# Designing a minibinder against a bacterial DUF192 protein

This site on a bacterial DUF192 domain-containing protein poses a mixed chemical problem: it combines exposed backbone, aromatic side chains and charges of both signs. A binder has to cover the greasy parts while giving the polar groups partners to replace the water they lose.

Target sequence: MRFLIPLFGLAALLSACSFSPGENEGPQKIALVGPEDQAVSITVEIADDPEERSQGLMNRESIAVDHGMLFLFDKAEPLTFWMKNTVIPLDIIFFDGRGQFIGADSMLPCTEDPCLRYTSSGPSSTALEVKKGFVELHGIGPGWRIALPVE

Starting binder, a 92-residue minibinder: MSYREKFIKLLEKLLKKIEEFLEKYGDKEEEYADKLREELKKELEKFQKENGKGRAVRIFYELLFDGRYIPNSIESIYEFVKHFYEKLKKEQ

The predicted pose of the binder on its target:
């Protein structure tokens, strides 16, 4: 998908940091595929730059059970998330540089500093946040992989 | 000098500090990334005390220190600060 952004939108870049409706192309469908080729479809917002990843799902009051946020990193490394300023309970799923499941955690809103840290057990370049309970509902675990969307 | 221009100069200072930190300590231990984050936090808090809490600096501070993702490496902290610096420079 190609689009042009006017240069005079620089204030929007700072505003995108503070109130961005998402400079992504909007929600995209992805699939998680299990070791028996079972598939789970999810509509995701993509966070693929430092600002979007840091914003995440902060200030969201709800998400649909088939929706999430996909965090994309340029390099695989241990990833650390926390639930500061995040008021909805979430599951997080970590995938390695080949898209293979390497771990998941259930995360509760942070009510007291310092917030609990949720770190991937190994190098990860992709994290998926979904409504809490999603991992258990679908049996997401070892042998699962993430398949990115076809436009 | 405007608040925006002062903030751009701060970001240049932070990038230089991060480069020196990476050169001195490398990027193998998460503890050094934690130490770097604390030093940057002090620099930003000093800037806010001296220049006020402008909206852009408040947002940068929140996203760097209170955001959903905690940069675990000196390089990832650098990429974060550089991202904001480049966006602000483009607007000039």
């Amino acid at each position: 998908m190609r689009f042009l952004i006017p240069l005079f939108g620089l204030a929007a870049l700072l505003s995108a940091c503070s109130f961005s409706p998402g400079e992504n192309e909007g929600p995209q469908k992805i699939a998680l595929v299990g070791p028996e080729d079972q598939a789970v479809s999810i509509t995701v917002e993509i966070a693929d730059d430092p600002e979007e990843r840091s914003q995440g799902l902060m200030n969201r009051e709800s998400i649909a059970v088939d929706h999430g946020m996909l965090f994309l990193f340029d390099k695989a490394e241990p990833l650390t998330f926390w639930m500061k300023n995040t008021v909805i309970p979430l599951d997080i799923i970590f995938f390695d540089g080949r898209g293979q499941f390497i771990g998941a955690d259930s995360m509760l809103p942070c009510t007291e500093d310092p917030c609990l840290r949720y770190t991937s057990s190994g190098p990860s370049s992709t994290a998926l946040e979904v409504k809490k309970g999603f991992v258990e509902l679908h049996g997401i675990g070892p042998g699962w992989r993430i398949a990115l969307p076809v436009e | 000098m405007s608040y925006r221009e002062k903030f751009i100069k701060l970001l240049e200072k932070l990038l230089k500090k991060i480069e020196e930190f990476l050169e001195k300590y490398g990027d193998k231990e998460e503890e050094y990334a934690d130490k770097l984050r604390e030093e940057l936090k002090k620099e930003l808090e000093k800037f806010q005390k001296e220049n006020g809490k402008g909206r852009a600096v408040r947002i940068f501070y929140e996203l760097l220190f209170d955001g959903r993702y905690i940069p675990n490496s000196i390089e990832s902290i650098y990429e974060f600060v550089k991202h904001f610096y480049e966006k602000l420079k483009k607007e000039q």

All structures here are computed, and every gain or loss is an estimate rather than a measurement. Each candidate is built from, and compared with, the best design so far, called the template.

## The edge of helix 2

The predicted binding verdict on K28N/E30K is an improvement. Binder position 28, in a loop, makes no lasting target contact as Lys or Asn. In helix 2, Glu30 only grazes target Thr80 and Arg117, and Lys30 puts a positive charge near that arginine. This would ordinarily be unfavorable, so the contacts do not explain the gain. Both changes enter the template.

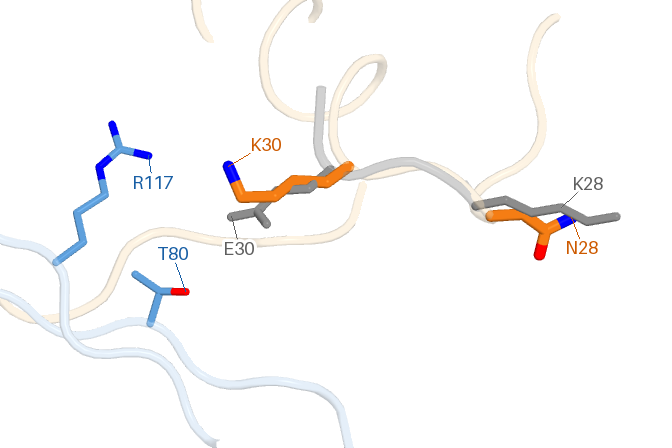
E30K and K28N near target Thr80 and Arg117, with old side chains in gray, new ones in orange and target residues in blue. Each close-up shows one of several predicted models, with close polar atoms joined by dashes; the discussion ignores those that don't recur across predictions.

## The central loop and helix 3

The L63M/I70L candidate is predicted to bind far less strongly than the template. In binder helix 3, Met63 keeps the backbone hydrogen bond and packing with target Ser54 but trades Gln55 for Glu51. In the loop, Leu70 keeps what Ile70 had: backbone pairing with target Thr80 and packing against Thr80, Trp82 and Arg117. Binder Phe84 loses contact with target Glu51, while Tyr69 gains contacts. These modest shifts do not readily explain so large a loss.

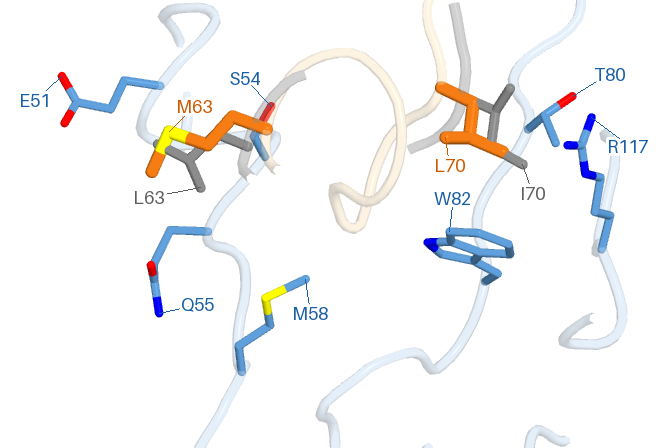
I70L and L63M with target Glu51, Ser54, Gln55, Thr80, Trp82 and Arg117.

Following I70T, the modelled complex shows severely impaired binding. Binder Thr70 still pairs with the backbone of target Thr80, but the packing against Thr80, Trp82 and Arg117 disappears. Threonine is branched like isoleucine but smaller and polar, which suggests that this surface needs hydrophobic bulk.

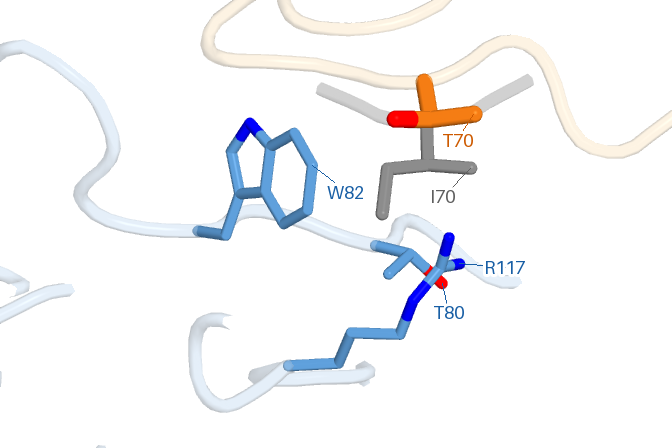
I70T beside target Thr80, Trp82 and Arg117.

Y69Q reads as a predicted loss for binding. Binder Tyr69, in the loop, lies against target Arg53, Ser54, Phe73 and Phe81. Gln69 retains all but Ser54, from which binder Arg68 also loses packing. A polar amide is probably a poor partner for the phenylalanine rings.

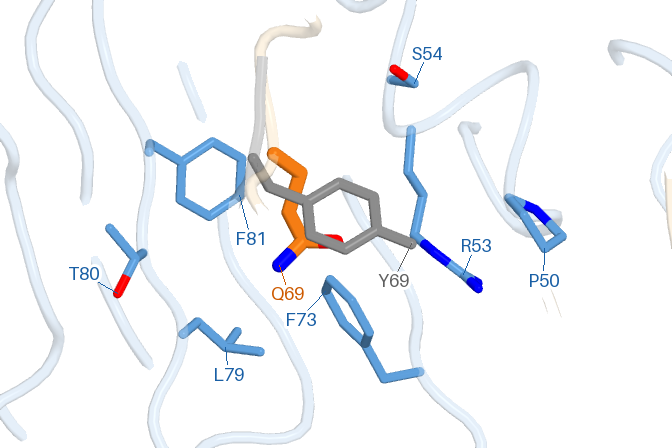
Y69Q among target Arg53, Ser54, Phe73, Leu79 and Phe81.

Set against the template, F65L/I70H has much worse computed binding. Binder position 65, in helix 3, only brushes target Trp82 as either Phe or Leu. His70 keeps the backbone pairing and packing with target Thr80 but no longer rests on Trp82 or Arg117. That lost packing is the likelier cause, although the changes are not separated.

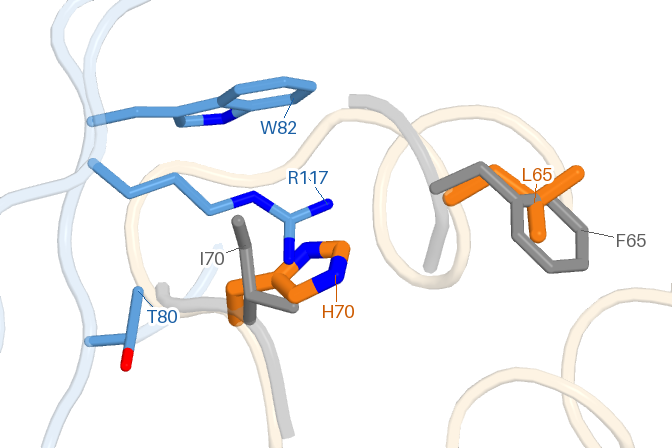
I70H and F65L near target Thr80, Trp82 and Arg117.

Applied to this binder, I59L/I70E is predicted to be detrimental. In helix 3, Leu59 just reaches target Glu51, where Ile59 had no lasting contact. Glu70 holds on to target Thr80 and replaces packing on Trp82 and Arg117 with a salt bridge to Arg117, while binder Glu62 gains a hydrogen bond to target Asn85. The new polar contacts apparently do not repay the lost hydrophobic cover.

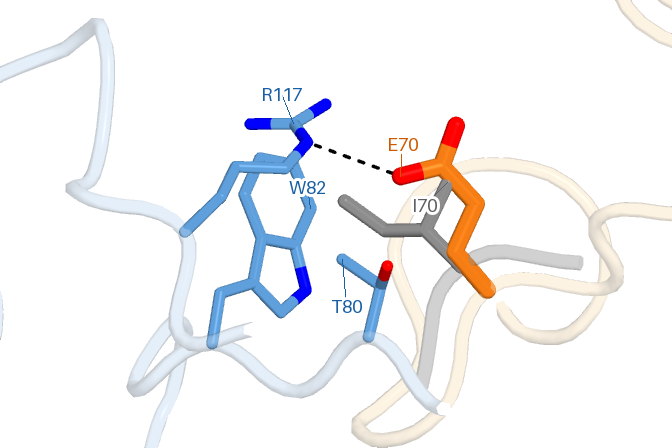
I70E with target Thr80, Trp82 and Arg117.

## Helix 4 and the neighboring loop

For K87I, the computed verdict is much weaker binding. Lys87, in binder helix 4, forms a salt bridge with target Glu51, whereas Ile87 hardly reaches it. With nothing else changed, this points to the charge pair as an important contact.

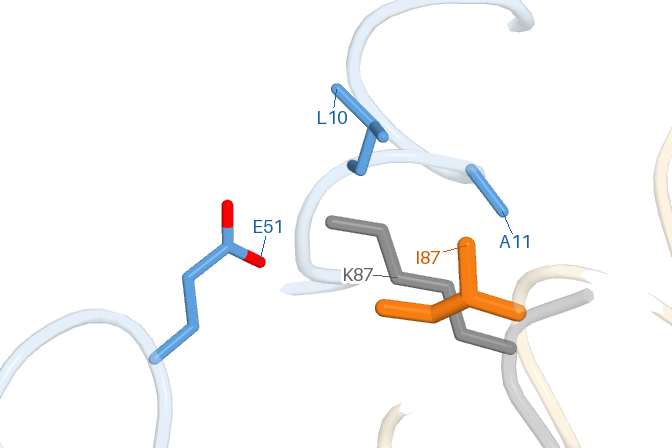
K87I with target Glu51, Leu10 and Ala11.

R68K/F84E is expected to bind far more weakly than the template. The binder's loop residue Arg68 pairs with the backbone of target Ser54 and Trp82, hydrogen-bonds to Thr86 and forms a salt bridge with Glu129. Lys68 preserves the backbone bonds and the bridge, but loses Thr86 and packs differently. In helix 4, Glu84 replaces the packing of Phe84 on target Glu51 with a like charge beside it. Either change could be costly.

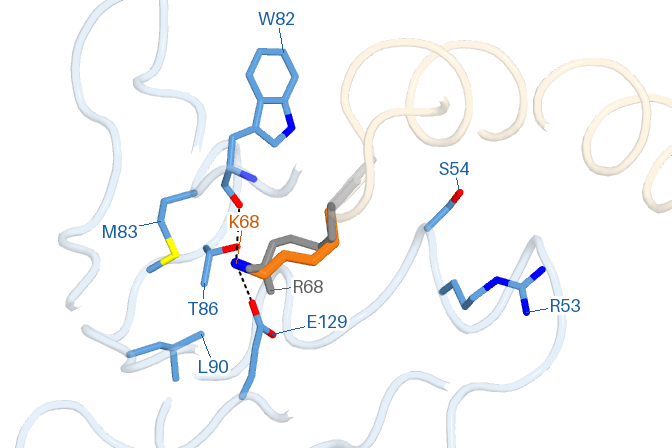
R68K among target Arg53, Ser54, Trp82, Thr86 and Glu129.

With R55V/E75Q, predicted binding is sharply impaired. Binder position 55, in helix 3, has no persistent target contact before or after. In helix 4, binder Glu75 forms a salt bridge with the target's Lys75, and neutral Gln makes no lasting contact in its place. The missing bridge is a plausible cause, though an effect of Val55 cannot be excluded.

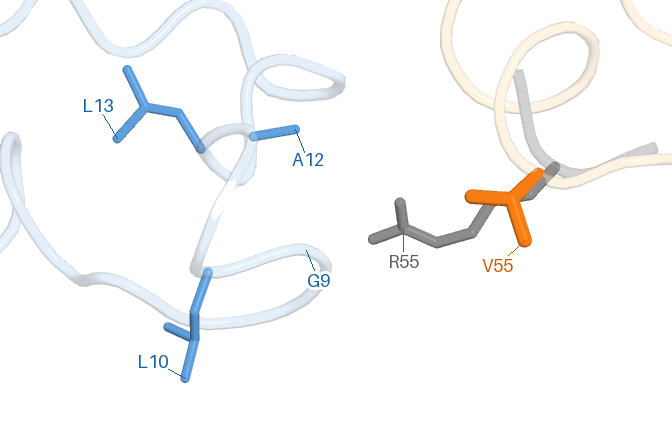
R55V near target Gly9, Leu10, Ala12 and Leu13.

## The loop against target residues 73 to 85

F65W/I70E comes out as a loss for modelled binding. Binder Trp65, despite its size, only skims target Trp82, as Phe65 did. Glu70 again exchanges packing on Trp82 and Arg117 for a salt bridge to Arg117. Binder Glu79 and His83 gain contacts around target Pro50, Glu51 and Arg53, but these seem not to compensate.

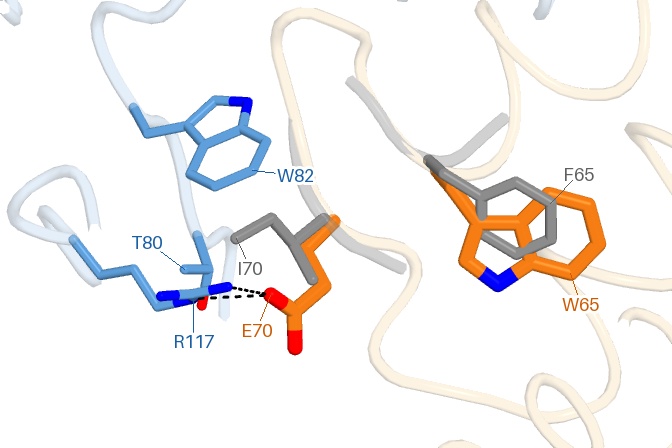
I70E and F65W beside target Thr80, Trp82 and Arg117.

Compared with the template, Y69M has better predicted binding. Binder Met69 gives up the contacts of Tyr69 with target Arg53 and Ser54, keeps Phe73 and Phe81, and adds Leu79. Binder Leu63 and His83 also gain contacts with target Glu51. Flexible like glutamine but nonpolar, methionine probably fits this hydrophobic patch better than either Gln or Tyr. Y69M joins the template.

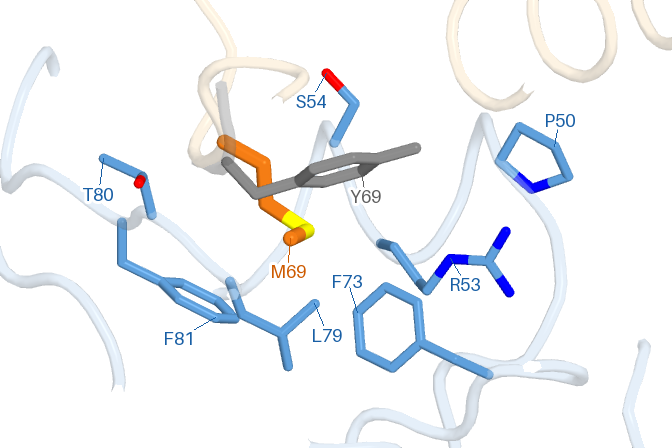
Y69M among target Arg53, Ser54, Phe73, Leu79 and Phe81.

N72S is predicted to be unfavorable for binding. The binder's loop residue Asn72 hydrogen-bonds to the backbone of target Pro78 and to Thr80. Ser72 keeps only the Pro78 bond, presumably because its short hydroxyl side chain cannot span both partners.

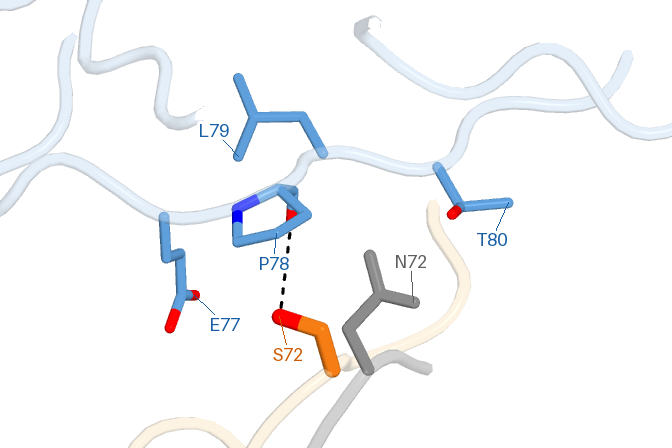
N72S beside target Glu77, Pro78, Leu79 and Thr80.

The modelled verdict for E62A/N72Q is a large drop in binding. In binder helix 3, Ala62 loses the faint contact of Glu62 with target Asn85. Gln72 rests on target Thr80 without the hydrogen bonds of Asn72, and the bridge from binder Glu75 to target Lys75 also goes. Glutamine may be too long here, although Ala62 could contribute.

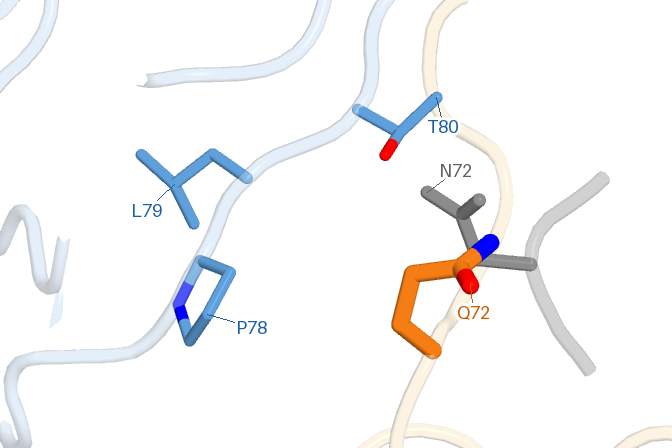
N72Q beside target Pro78, Leu79 and Thr80.

## Helices 3 and 4 and the adjoining loop

The E75K/E79A candidate is computed to bind much less strongly than the template. Charge reversal at binder position 75 removes the salt bridge to target Lys75, while position 79, also in helix 4, remains at the fringe of target Pro50. The result fits a need for an acid at 75, though that change is never made alone.

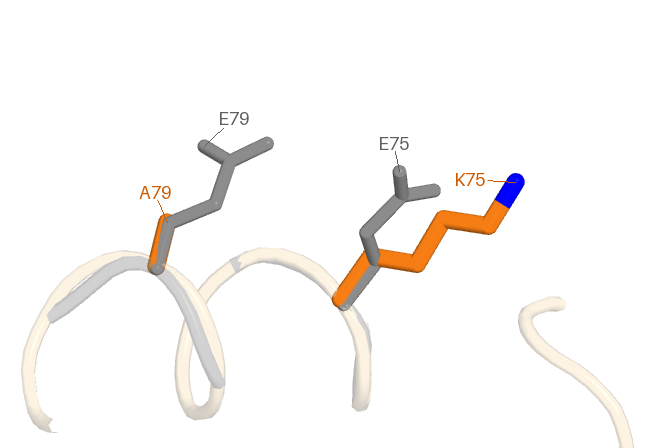
E79A and E75K, with the old binder laid onto the new pose and no target residue close enough to draw.

Following I59R/F65Y, the complex shows improved predicted binding. Where binder Ile59 had no lasting contact, Arg59 reaches from helix 3 to form a salt bridge with target Glu51 and a hydrogen bond with Gln55. Tyr65 stays marginal to target Trp82, and binder Leu63 loses its backbone bond to Ser54. The long, positive arginine is the likelier source of the gain, but it is not tested alone. Both changes are carried forward.

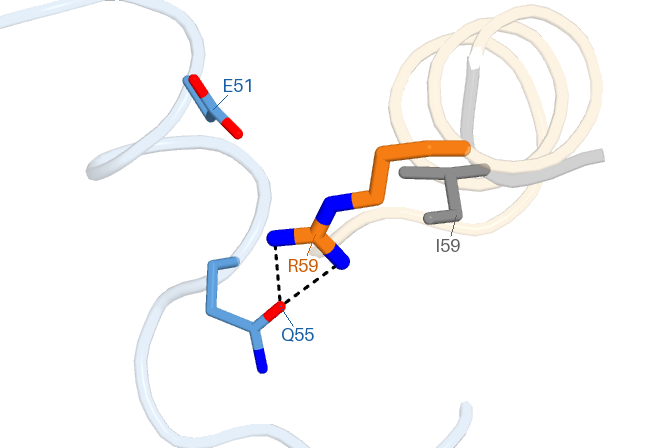
I59R with target Glu51 and Gln55.

L63F/R68Y amounts to a large predicted loss for binding. In the template, binder Leu63 packs against target Glu51, Ser54 and Gln55, while Arg68 bonds with Ser54, Trp82, Thr86 and Glu129. The candidate cannot be placed reliably on the target, so its contacts are unknown. The rings may crowd the site, and tyrosine lacks the charge to pair with Glu129.

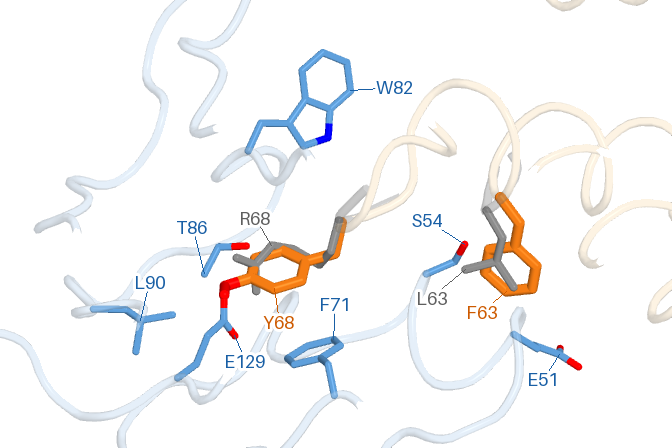
R68Y and L63F in an uncertain pose near target Glu51, Ser54, Trp82, Thr86 and Glu129.

## What this target wants

The best design carries K28N/E30K/I59R/F65Y/Y69M. Its interface is modelled with confidence, and its predicted binding is far better than that of the starting binder.

Final sequence: MSYREKFIKLLEKLLKKIEEFLEKYGDNEKEYADKLREELKKELEKFQKENGKGRAVRRFYELLYDGRMIPNSIESIYEFVKHFYEKLKKEQ

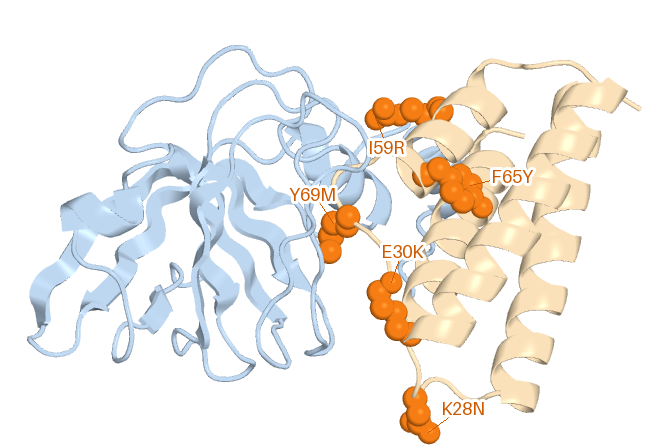
The final complex, with the target pale blue, the binder pale orange and side chains that differ from the start as orange spheres.

The predictions favor a binder loop that pairs with the target backbone and carries closely fitted side chains: Arg68 toward target Thr86 and Glu129, flexible nonpolar Met69 on Phe73, Leu79 and Phe81, Ile70 across Thr80, Trp82 and Arg117, and Asn72 bonding to Pro78 and Thr80.

Around that loop they favor complementary charges, with binder Lys87 and probably Arg59 facing target Glu51, and probably an acid at binder position 75 facing target Lys75. Binder Leu63 and Phe84 supply packing near Glu51, although they, like Arg68, are only changed alongside other residues.

The predictions argue against polar replacements at binder positions 69 and 70, a shorter or longer side chain at 72, removal of the salt bridges, and probably an acid beside target Glu51. Even conservative swaps deserve caution, since the candidates carrying I70L or R68K both fare far worse in the models.